Minibinder variants against a DUF2314 domain-containing protein

The starting design was a 66-residue minibinder that set two helices against a DUF2314 domain-containing protein from Pirellulaceae. All structures and outcomes described here were computed, and binding was never measured.

Target sequence: MDEAIAKAKKSVDKFIKILESGEGEDFAVKAPIKDGEKVEHFWITNIKFKDGKFIGRIGNDPGIVENVTINQKWTVGKEDISDWMFMRDDKIHGNFTMRPLLKTLPEAQAKQLRALLADP

Starting binder: NDDDDFNPKDSFEQKILKKALKRHFKQTMEALIIKYNQGEDKEKVLQEIEDLKRSFRMSRILMFGQ

Predicted structure:
Amino acid sequence: MDEAIAKAKKSVDKFIKILESGEGEDFAVKAPIKDGEKVEHFWITNIKFKDGKFIGRIGNDPGIVENVTINQKWTVGKEDISDWMFMRDDKIHGNFTMRPLLKTLPEAQAKQLRALLADP
Amino acid sequence: NDDDDFNPKDSFEQKILKKALKRHFKQTMEALIIKYNQGEDKEKVLQEIEDLKRSFRMSRILMFGQ
């Protein structure tokens, strides 16, 4: 997991260039949200990048934290993201944090999910 | 259709996975149809089409618990 987050962070500037070009769809970044000692990662959707920050909306109902809701506006600095993704050419680009999870799945499931991801 | 497939309780990631799977199926099917129209061994290509349909149904069950 930590290696996947590092890959996402190292490539975030490339992601930002593609986001600003508009060559793709369904652009999102993943970020941790803290609620006291609880931490939960969320996809932040419908994003724009301005002044070193992604501005978007929380993309799912929380399962752990209680201080946010789906579709709530959320802003995260580019250094604080844990992942990024977008769709282009019928594949999911990025989503580095999904790849470690594939190792915990039966091979048939992992193969099918991997086919939906663009090569890194 | 993408709209008919969405469940309101799907997370963003589930929605994206459903979209990607449907597009992968469509793209692969289009390639098989081209192969069928160009090719010899039309029975083999028809079997590949049926295998793709089955794989698509199984992928939805495995990924979305349906």

Helix 1 supplied most of the interface. Binder F12 lay against target A28, W43, T45 and M85 and formed a backbone-to-backbone hydrogen bond with G59. Binder I16, L17, A20, L21 and H24 followed a largely nonpolar stretch including target M87, I92, M98 and L116. On helix 2, binder S59, L62 and M63 met the target helix bearing Q109, Q112 and L113.

1. The first design carried K19R, on helix 1, where the lysine formed a salt bridge with target D26 and touched M87. Predicted affinity increased, and this became the running best. Arginine kept the salt bridge but left M87, while binder M58 gained contact with target Q109. The broad guanidinium group may pair better with the aspartate.

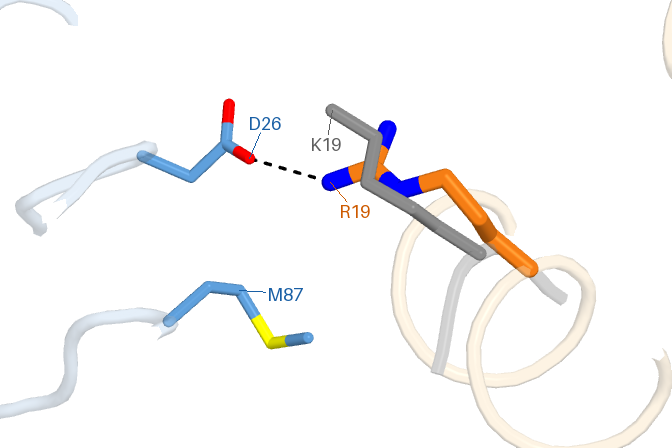
K19R beside target D26 and M87, with the old side chain gray, the new one orange and target residues blue. These views use one predicted model apiece and draw its polar contacts as dashes; the description keeps to bonds found in a majority of the models.

2. S55D replaced a helix 2 serine that hydrogen-bonded to target Q112. The mutation was predicted to be helpful and was carried forward. The aspartate only grazed target A108, Q109 and Q112, so its direct contacts did not explain the gain.

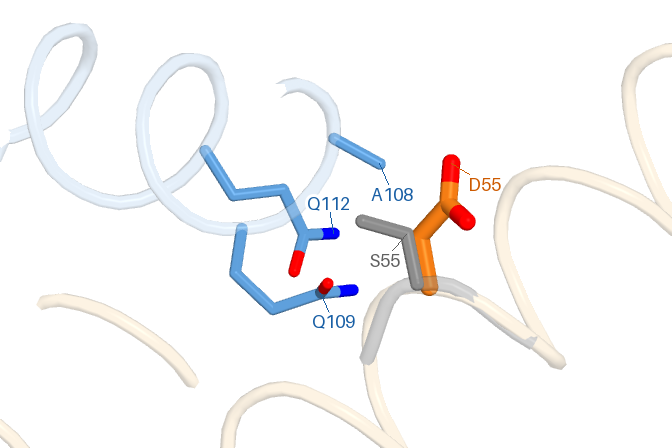
S55D with target A108, Q109 and Q112.

3. One turn along, S59F changed another serine that hydrogen-bonded to target Q112. Computed binding went up, and the mutation joined the running best. The ring lay across target Q109, Q112, L113 and L116, and binder D55 gained a backbone hydrogen bond to target Q112. Covering the two leucines probably outweighed losing the serine's bond.

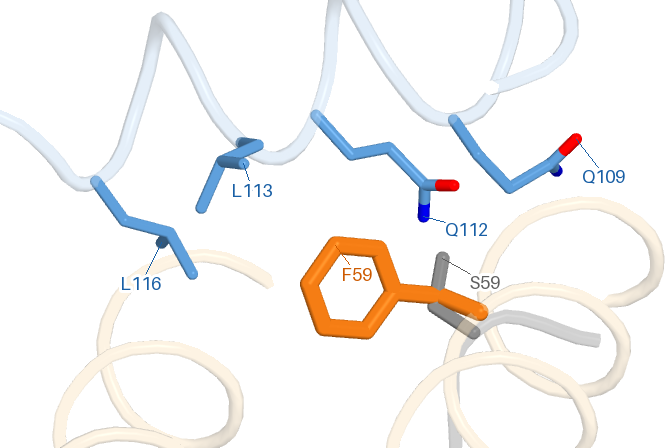
S59F with target Q109, Q112, L113 and L116.

4. Q27K+F59T+M63L altered both helices. Binder Q27 had hydrogen-bonded to target D90, binder F59 had covered the patch around target L113, and binder M63 had touched target L101 and L105. Predicted affinity was about the same, so the running best stood. The lysine formed a salt bridge with target D90, the threonine hydrogen-bonded to Q112, and both threonine and leucine touched L113. New polar contacts may have offset the missing ring.

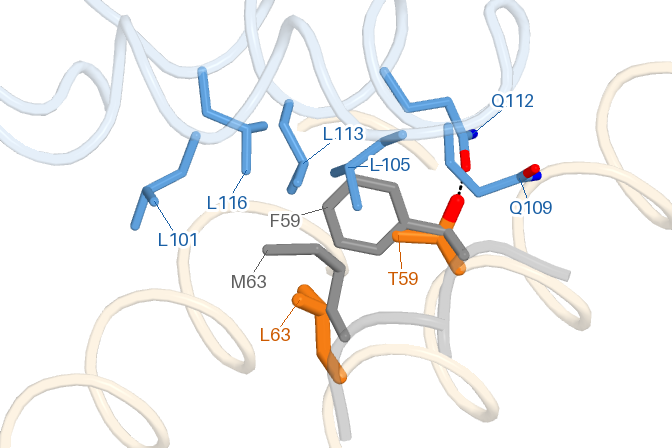
F59T+M63L with target L101, L105, Q109, Q112, L113 and L116.

5. Next came E13L+D55L+F56V. The glutamate on helix 1 had hydrogen-bonded to target N95 and touched M98. On helix 2, the aspartate had its backbone bond to target Q112, which the phenylalanine only brushed. This design was expected to be a much weaker binder and was dropped. Binder L55 met target Q112 and L113, but the other new residues found no lasting partner. The binder shifted, and its F12 lost the bond to target G59. No single mutation could be blamed.

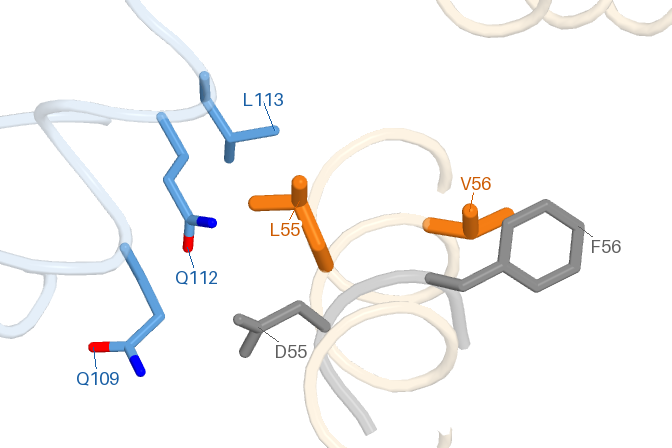
D55L+F56V with target Q109, Q112 and L113, the old binder overlaid on the new pose.

6. H24F exchanged a helix 1 histidine resting on target A115 and L116. The design was predicted to bind worse, and histidine stayed. Phenylalanine reached the same two residues, while binder D55 lost its backbone bond to target Q112. The site may prefer a smaller, more polar ring, though the local contacts gave no clear reason.

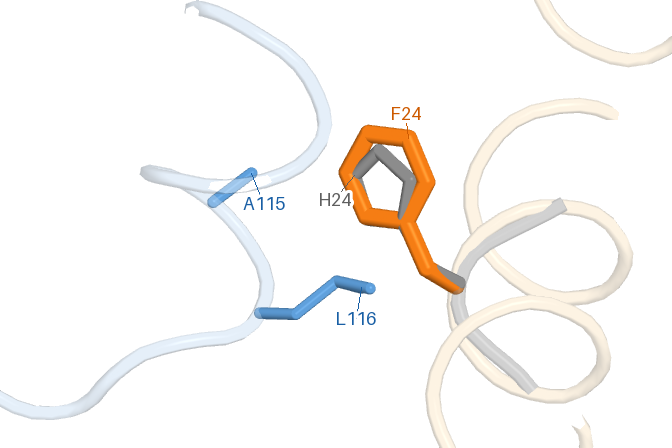
H24F with target A115 and L116.

7. In K22R+L62I+M63L, the original lysine on helix 1 had no stable partner, the leucine touched target P106 and Q109, and the methionine touched L101 and L105. Computed binding went down sharply, and none was kept. Arginine also stayed free, isoleucine retained both neighbors, and the new leucine only skimmed target L105. M63L had been tolerated in design 4, so suspicion fell partly on isoleucine, whose β-branching suits helices less well, but the effects were not separated.

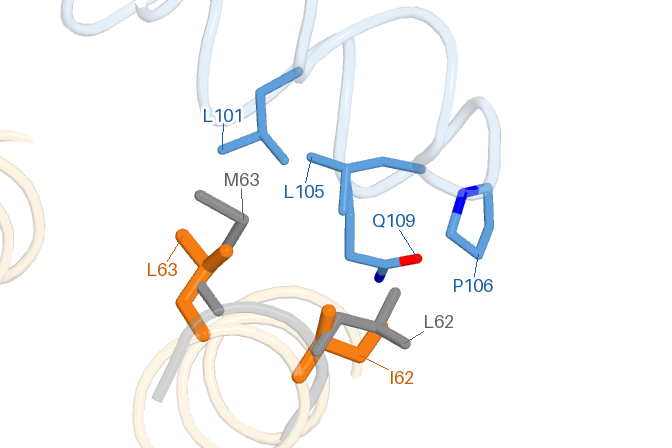
L62I+M63L with target L101, L105, P106 and Q109.

8. D55M changed only the helix 2 aspartate with the backbone bond to target Q112. It was predicted to be very harmful and was discarded. The binder could no longer be placed reliably. Together with designs 2 and 5, this suggested that the position favors a short, acidic side chain over a hydrophobic one.

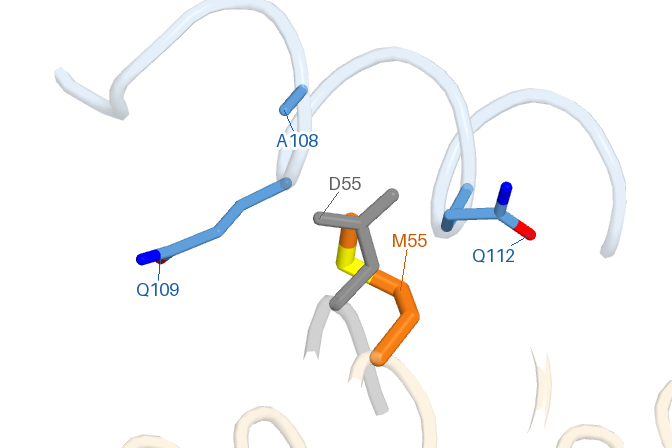
D55M with target A108, Q109 and Q112.

9. F12M+R23E+Q27Y replaced the helix 1 ring seated near target W43 and M85, along with the arginine and glutamine that engaged target D90 by a salt bridge and a hydrogen bond. Predicted affinity decreased greatly, leaving the running best unchanged. No dependable binding arrangement emerged. Losing aromatic packing and putting a negative charge near D90 were both plausible causes, neither tested alone.

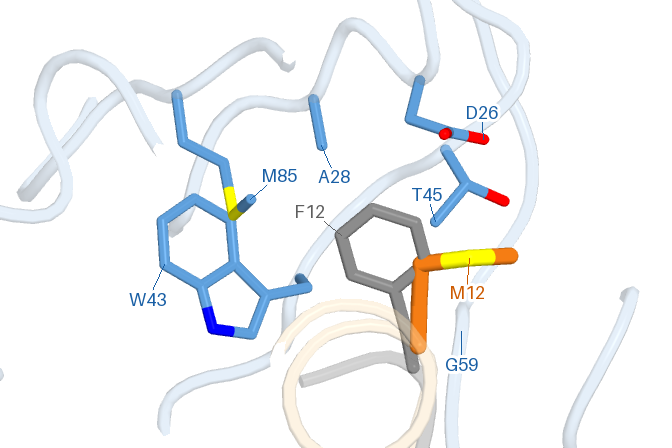
F12M with target D26, A28, W43, T45, G59 and M85, the variant overlaid on the earlier design's pose.

10. F59W enlarged the helix 2 ring lying on target Q109, Q112, L113 and L116. This design was predicted to bind far worse and was set aside. Tryptophan kept the first three contacts but missed L116. Binder H24 also lost target A115, and binder M63 lost target L101. The indole was probably too bulky to fit without disturbing its neighbors.

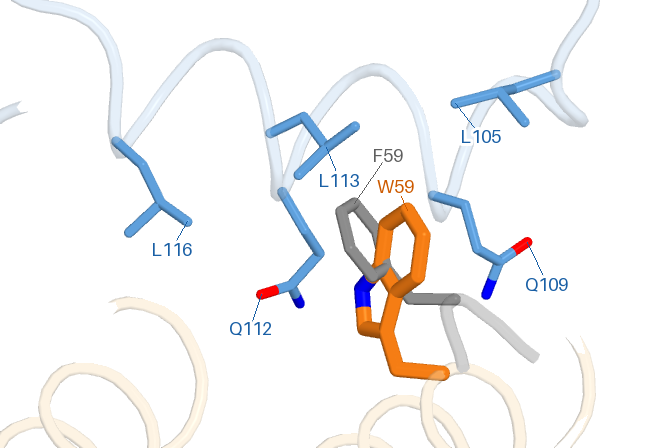
F59W with target L105, Q109, Q112, L113 and L116.

11. E13W substituted the helix 1 glutamate that hydrogen-bonded to target N95 and leaned on M98. Computed binding fell steeply, so glutamate was retained. The position of the binder was too uncertain to assign contacts. As leucine here had also belonged to a poorly ranked design, the site probably needs a hydrogen-bond acceptor more than hydrophobic bulk.

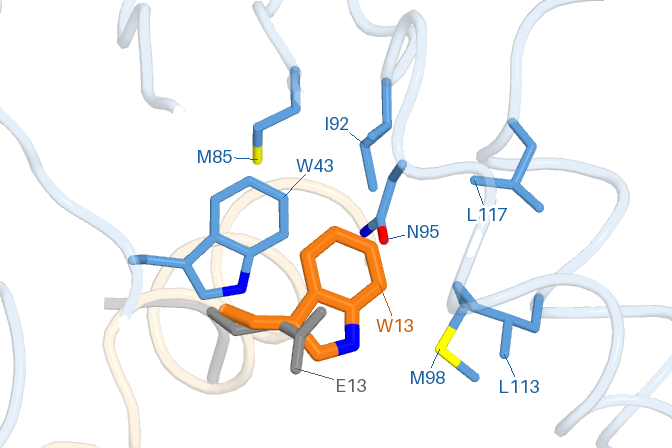
E13W with target W43, M85, I92, N95, M98, L113 and L117.

12. F56I removed a helix 2 ring that made only glancing contact with target Q112. The mutation was predicted to be harmless, but brought no clear gain and was not adopted. Isoleucine settled against Q112, binder H24 gained a hydrogen bond to the same residue, and the backbone bond of binder D55 moved to target Q109. An aromatic ring seemed dispensable here.

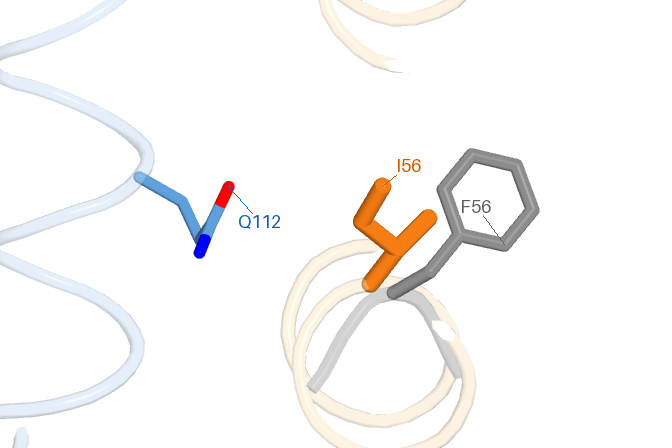
F56I with target Q112.

13. I16V shortened the helix 1 residue nestled among target D26, M85, M87 and I92. Computed binding hardly moved, and the running best kept isoleucine. Valine reached the same residues, suggesting that a slightly smaller branched, nonpolar side chain was enough.

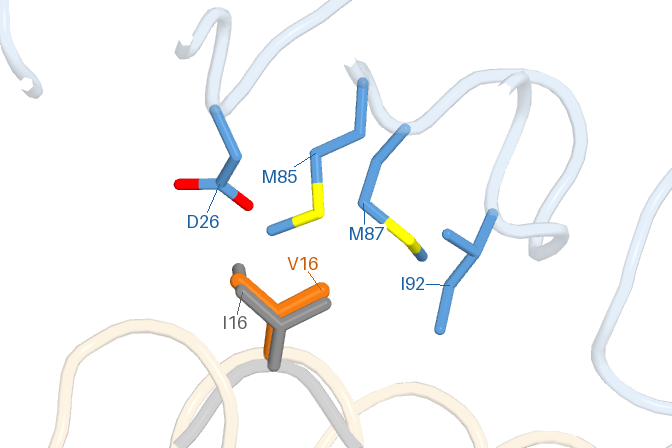
I16V with target D26, M85, M87 and I92.

14. I16H put histidine in the same site, where isoleucine touched target D26, M85, M87 and I92. The result was expected to be a far weaker binder and was not kept. Histidine hydrogen-bonded to D26 but lost I92. Nearby, binder S11 parted from target N60, and binder F12 from target G59. A flat, polar ring probably fitted this mostly hydrophobic site poorly and unseated the start of the helix.

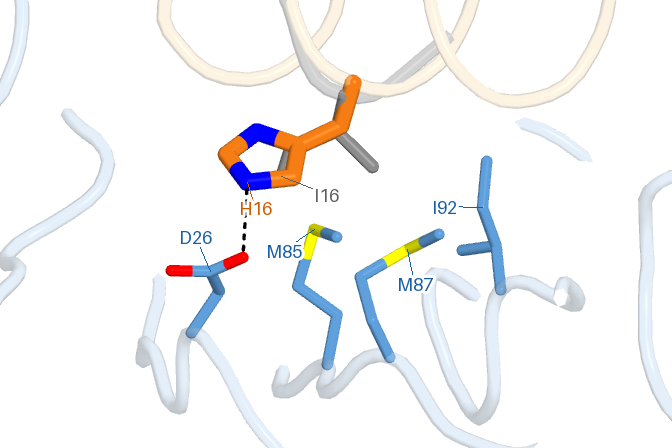
I16H with target D26, M85, M87 and I92.

15. L17I+F56Y+F59T changed a helix 1 leucine touching target M98 and two helix 2 rings, one grazing target Q112 and the other spanning Q109, Q112, L113 and L116. Predicted affinity increased, making this the running best. Isoleucine stayed on M98, tyrosine made a backbone hydrogen bond to Q112, and threonine hydrogen-bonded to Q112 while touching L113. Binder E13 gained a hydrogen bond to target W43, although binder D55 lost its backbone bond. The added polar contacts may have helped, but the credit belonged to the set.

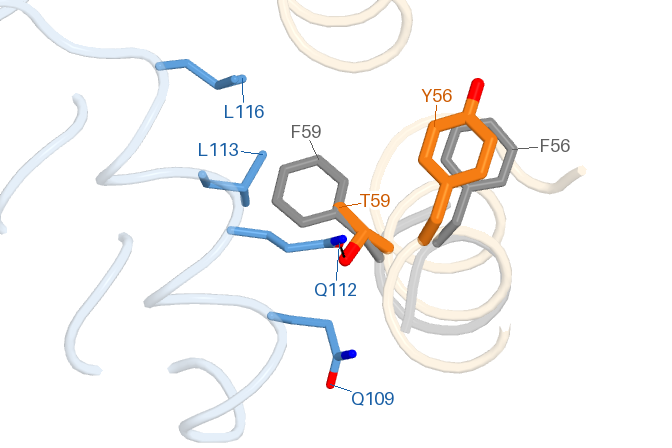
F56Y+F59T with target Q109, Q112, L113 and L116.

16. L21Y replaced a helix 1 leucine lying against target Q112 and L116. It was predicted to be strongly harmful, and leucine remained. Tyrosine kept both neighbors, yet binder T59 lost its hydrogen bond to target Q112, and binder H24 and L62 lost target A115 and L105, respectively. The larger side chain may have crowded the place where both binder helices meet the target.

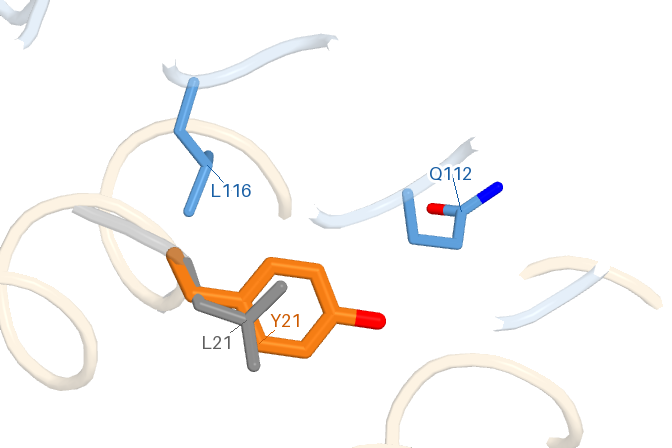
L21Y with target Q112 and L116.

Design 15 was the best overall, differing from the start by L17I+K19R+S55D+F56Y+S59T. It was predicted to bind far better than the starting design, and its interface was modelled with confidence.

Final binder: NDDDDFNPKDSFEQKIIKRALKRHFKQTMEALIIKYNQGEDKEKVLQEIEDLKRDYRMTRILMFGQ

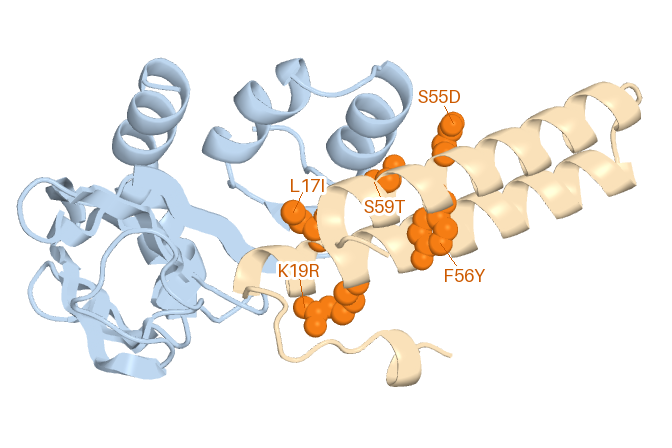
The final complex, with the target pale blue, the binder pale orange and side chains that differ from the start as orange spheres.

For this target, the predictions favored a closely fitted nonpolar face on helix 1. Binder F12 lay by target W43 and M85, with its backbone bonded to G59. Binder position 16 suited isoleucine or valine against target M85, M87 and I92, while binder A20, L21 and H24 gathered around target L116. Polar partners lined this face: binder E13 for target N95 and W43, binder R19 for target D26, and binder R23 for target D90.

On helix 2, the predictions favored aspartate at binder position 55 and a side chain at 59 that reached both target Q112 and L113, either phenylalanine or, alongside other mutations, threonine. Binder position 56 was more permissive, and the best design retained its L62 and M63. The binder changes to avoid were hydrophobic replacements at 13 or 55, histidine at 16, phenylalanine at 24, and the extra bulk of tyrosine at 21 or tryptophan at 59.